Q: The target is lipoate--protein ligase from Ignisphaera: MAIQLERTIRARGGKTVTIYMKISNCRILDIAITGDFFSYPEDAIERLERALALCASIACIELAIDTISRSAHLLGVEWEELKQYLVDMFRLGCQ

The starting nanobody is: QVQLVESGGGLVQPGGSLRLSCVDSRSISSRYIPNWYRQAPGKERELVAALFSADFSNYADSVKGRFTISRDNAKNTVYLQMRDLKPEDTAVYYCNLHSRSSDDPSPWGQGTQVTVSS

A: Every structure and binding outcome here comes from prediction, and none from measurement.

Q: Numbering each chain sequentially, what do the binder swaps F56Y and S101E do in round one?

A: F56 in CDR2 rests against target R47, R50 and A51, and S101 in CDR3 hydrogen-bonds to target R27. The pair is predicted to weaken binding, so the start remains the parent, the best design so far. Y56 bonds to the target's R47 backbone and E101 forms a salt bridge with R27, but binder N58 loses its bond to the target's T67 backbone, which may offset those gains.

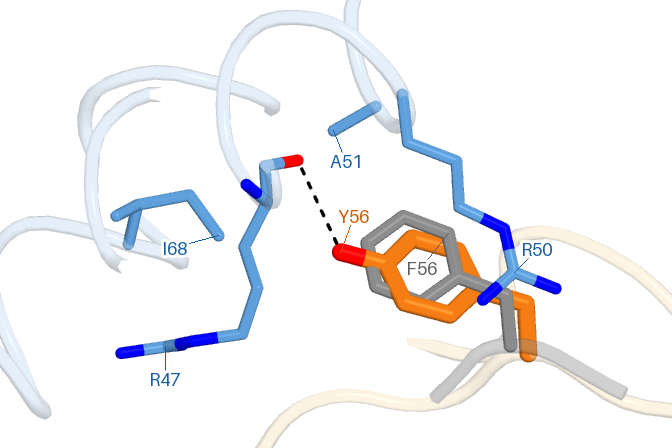
F56Y, with the old side chain gray, the new one orange, and target R47, R50, A51 and I68 blue. Only one of the repeated predictions is pictured each time, with dashes for its possible hydrogen bonds; the text counts only contacts that most of the models share.

Q: What about H98Q with S101G in round two?

A: H98 in CDR3 touches target L63, while S101 bonds to target R27. This variant ranks far lower. It has no reliable pose, though glycine may make the loop too flexible.

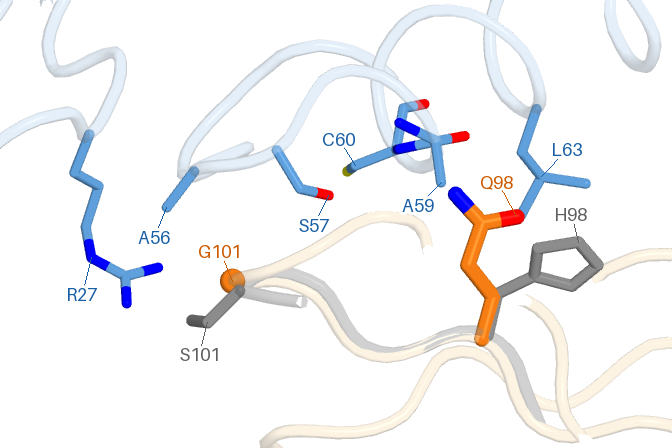
H98Q and S101G overlaid on the parent's pose, near target R27 and L63.

Q: And S101L with D103Q in round three?

A: S101 bonds to target R27; D103 lies against target S57 and I58 and bonds to the backbone of I58 and A59. The swaps are predicted to impair binding severely. No dependable pose emerges, but lost polar contacts could be responsible.

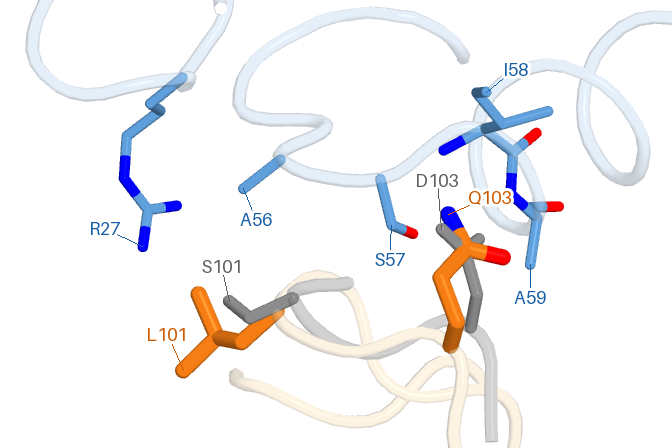
S101L and D103Q beside target R27, S57, I58 and A59.

Q: How do F56W and S99E fare in round four?

A: F56 covers target R47, R50 and A51, whereas S99 in CDR3 only grazes target S57 and C60. The predicted effect is strongly negative. Both replacements are larger, but with the placement uncertain, crowding is only a guess.

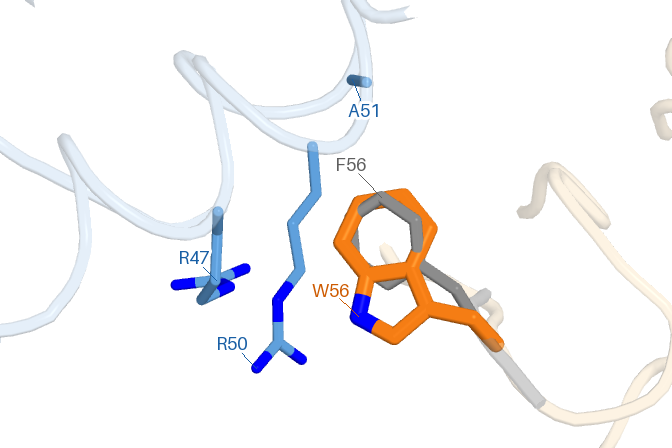
F56W beside target R47, R50 and A51.

Q: Round five pairs N58S with D103W. What happens?

A: Binder N58 in CDR2 bonds to target R47, S71 and the T67 backbone, and touches T67 and I68. D103 holds the target's I58 and A59 backbone. The pair ranks far lower. It gives no trustworthy pose, perhaps because two polar anchors change together.

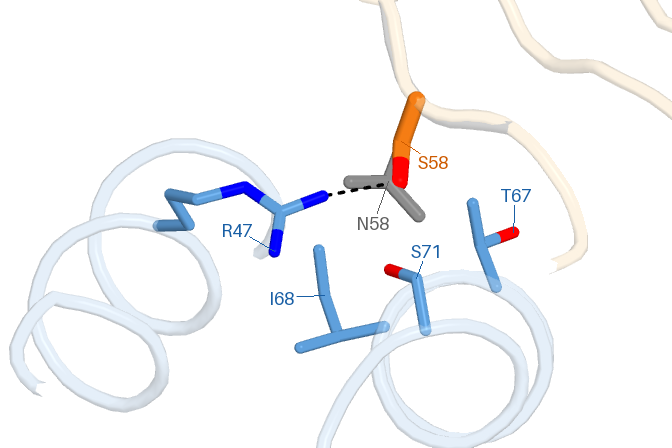
N58S among target R47, T67, I68 and S71.

Q: What does S99P do alone in round six?

A: S99 merely brushes target S57 and C60, yet the swap is predicted to diminish binding sharply. The pose is unresolved; proline restricts the backbone and lacks an amide hydrogen, so it may distort CDR3.

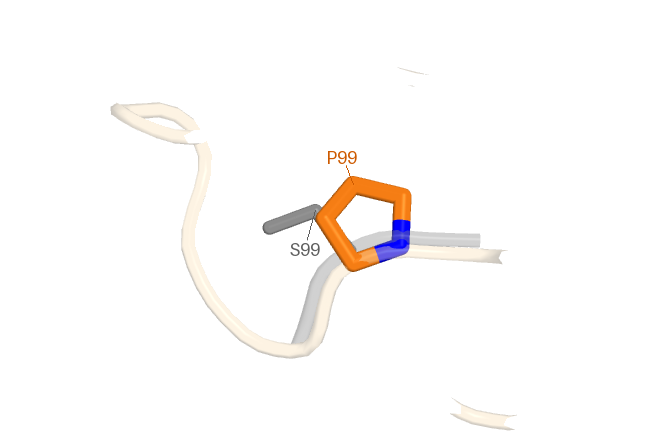
S99P, with no target residue near enough to draw.

Q: What about N58E and R100A in round seven?

A: N58 bonds to target R47, T67 and S71. R100 in CDR3 touches target C60, bonds to the A53 backbone, and uses its own backbone to hold A56 and S57. The pair is predicted to strengthen binding and becomes the parent. E58 forms a salt bridge with target R47, and A100 keeps the bonds to A56 and S57. Binder N35 and F52 gain contact with target L63, while F56 loses target R47 and S101 loses target R27. The new charge pair plausibly helps, though neither swap is isolated.

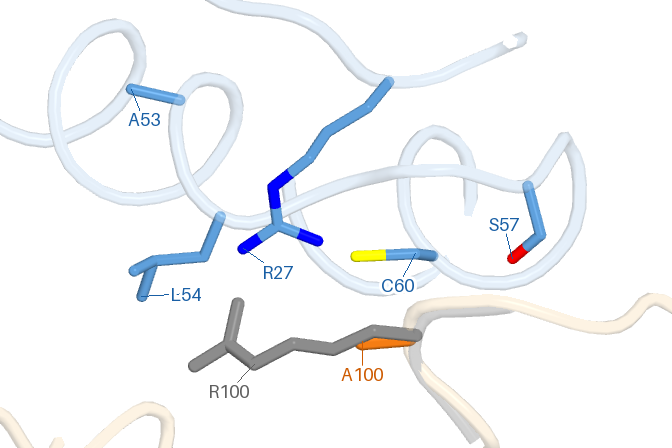
R100A near target A53, L54, S57 and C60.

Q: And F56L with S99D in round eight?

A: In this parent, F56 touches target R50 and A51, and the S99 backbone bonds to target S57. The predicted effect is negative. L56 keeps both neighbors, but D99 loses the hydrogen bond, a possible cause.

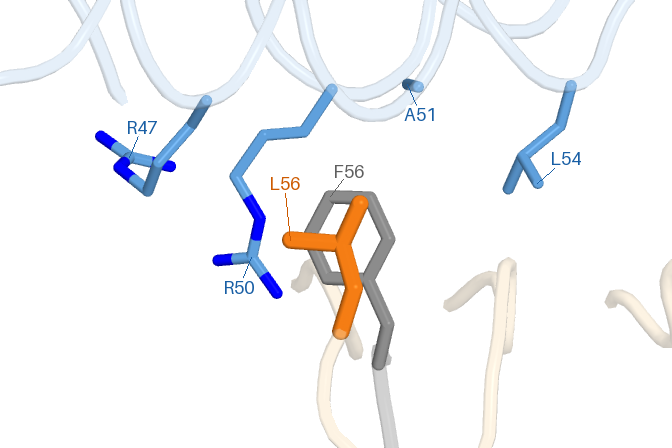
F56L near target R47, R50, A51 and L54.

Q: Round nine brings S99N and D103R. How do they compare?

A: S99 bonds to target S57, and D103 to the target's I58 and A59 backbone. The variant ranks lower. Those bonds disappear, and R103 sits near target R91, where like charges probably repel.

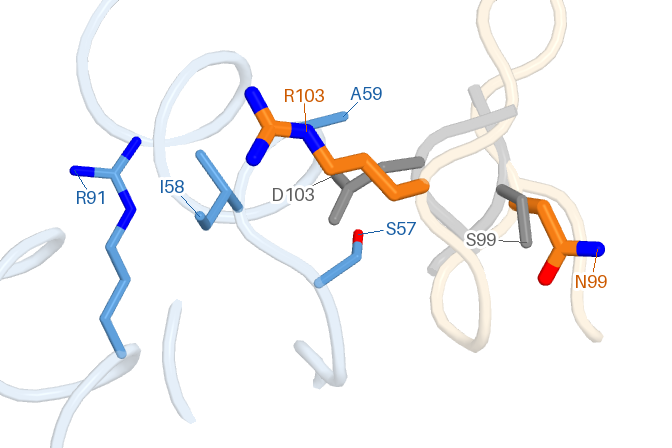
S99N and D103R with target S57, I58, A59 and R91.

Q: What does H98Q do alone in round ten?

A: H98 leans on target L63. The swap is predicted to improve binding and is carried forward. Q98 reaches target A59 as well as L63, suggesting a better fit against that helix. This points to S101G as the trouble in round two, although the parent differs.

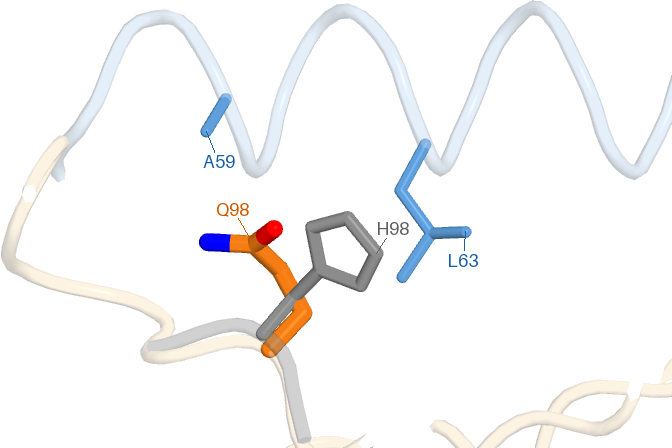
H98Q beside target A59 and L63.

Q: How about E58R with Y59W in round eleven?

A: Binder E58 pairs with target R47, and its CDR2 neighbor Y59 scarcely meets target S71. The swaps are predicted to weaken binding greatly. No reliable pose results, but arginine facing R47 would plausibly turn attraction into repulsion.

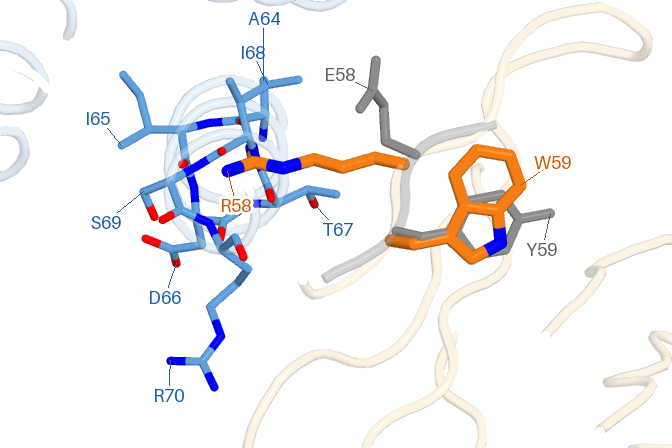
E58R and Y59W overlaid on the parent's pose, along target A64 through R70.

Q: And F56Y with S102I in round twelve?

A: F56 rests on target R50 and A51, while S102 in CDR3 skims target S57 and A59. This design ranks far lower. Its placement is too uncertain for contacts to explain why.

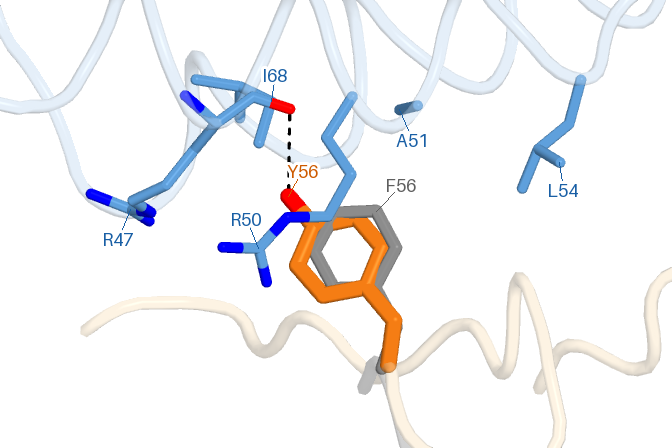
F56Y near target R47, R50, A51 and L54.

Q: What follows from S102P and D103R in round thirteen?

A: S102 makes little contact, and D103 grips the target's I58 and A59 backbone. The predicted effect is heavily negative. There is no dependable pose; losing the aspartate may hurt again, with proline perhaps adding strain.

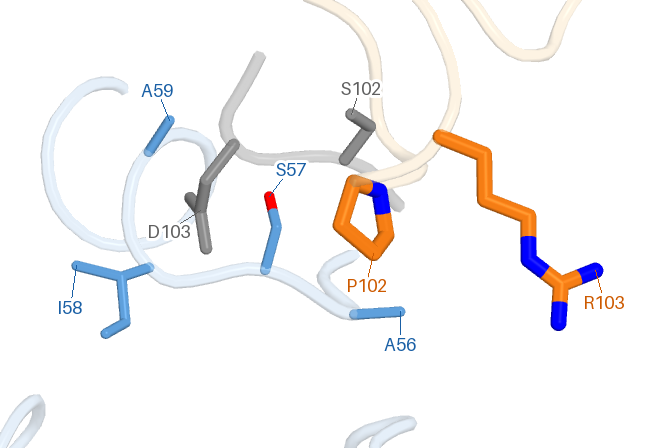
S102P and D103R overlaid on the parent's pose, by target A56 through A59.

Q: Round fourteen combines Q98D and A100I. What happens?

A: Q98 touches target A59 and L63, and the A100 backbone bonds to target A56 and S57. The pair is predicted to impair binding. I100 keeps those bonds, but the shorter D98 loses A59, which may explain the drop.

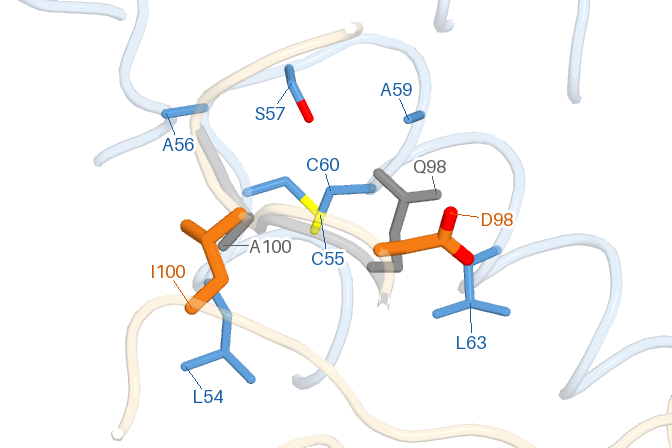
Q98D and A100I near target A56, S57, A59 and L63.

Q: What about N35D and A100F in round fifteen?

A: N35 in CDR1 meets target L63, and A100 holds target A56 and S57. The variant ranks lower. These contacts persist and F100 adds target L54, so the cost may come from placing a charge against hydrophobic L63.

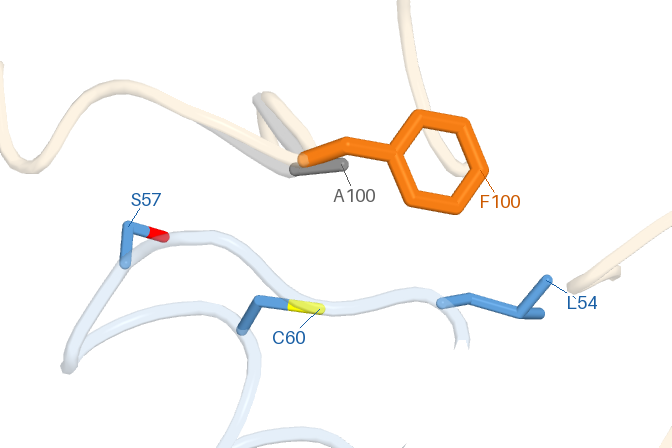
A100F beside target L54, S57 and C60.

Q: And A100K with S101D in round sixteen?

A: A100 bonds to target A56 and S57, which S101 now only grazes. The swaps are predicted to boost binding, and both enter the parent. K100 keeps the backbone bonds and lies against target L54, while D101 forms a salt bridge with target R27. Either may help, though similar contacts appear in lower-ranking pairs in rounds one and fifteen.

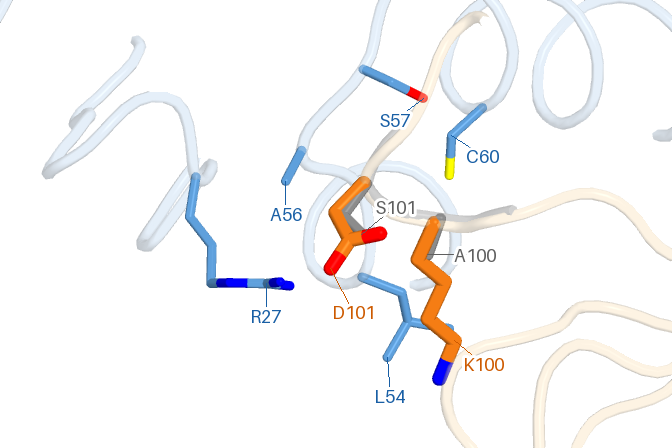
A100K and S101D with target R27, L54, A56 and S57.

Q: How do E58V and K100Y fare in round seventeen?

A: E58 pairs with target R47 and touches T67 and I68; K100 contacts target L54, A56 and S57. The pair is predicted to diminish binding substantially. V58 keeps only T67 and I68, Y100 adds target C60, and binder R31 comes near the like-charged target R27. The lost salt bridge is a likely contributor.

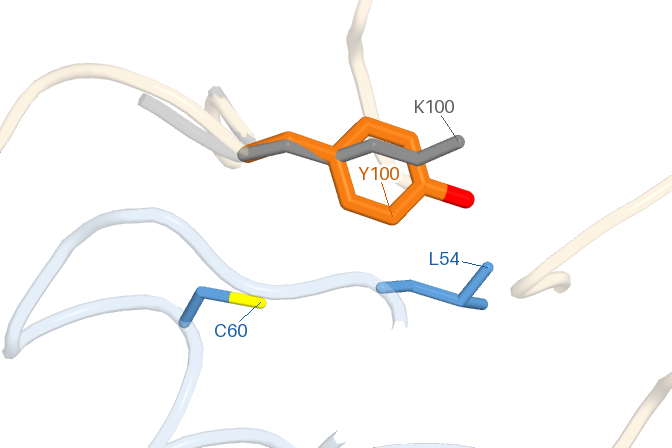
K100Y beside target L54 and C60.

Q: Which design is best overall?

A: The round sixteen design, carrying N58E, H98Q, R100K and S101D relative to the start. It ranks far higher than the start, with a confidently predicted interface: QVQLVESGGGLVQPGGSLRLSCVDSRSISSRYIPNWYRQAPGKERELVAALFSADFSEYADSVKGRFTISRDNAKNTVYLQMRDLKPEDTAVYYCNLQSKDSDDPSPWGQGTQVTVSS

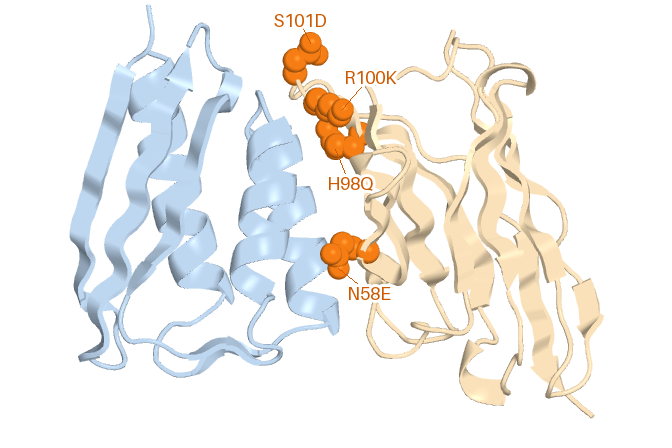
The final complex, with the target pale blue, the binder pale orange, and side chains that differ from the start as orange spheres.

Q: What does this target want from a binder?

A: The predictions favor acidic side chains facing its arginines: binder E58 with target R47 and D101 with R27, alongside the unvaried E46 with R70 and D55 with R50. Binder I33, L47, A50 and F52, also unvaried, supply hydrophobic contact around target L63 and T67. Phenylalanine remains preferred at binder position 56, though its replacements all come with other swaps.

In CDR3, they favor glutamine at 98 against target A59 and L63, serine at 99, and aspartate at 103, whose charge likely suits the backbone at the start of a target helix. Position 100 holds target A56 and S57 through its backbone, with lysine in the best design. The predictions disfavor proline at 99 and, on the evidence of paired swaps, losing the acid at 58 or 103, especially to arginine, or putting aspartate beside target L63.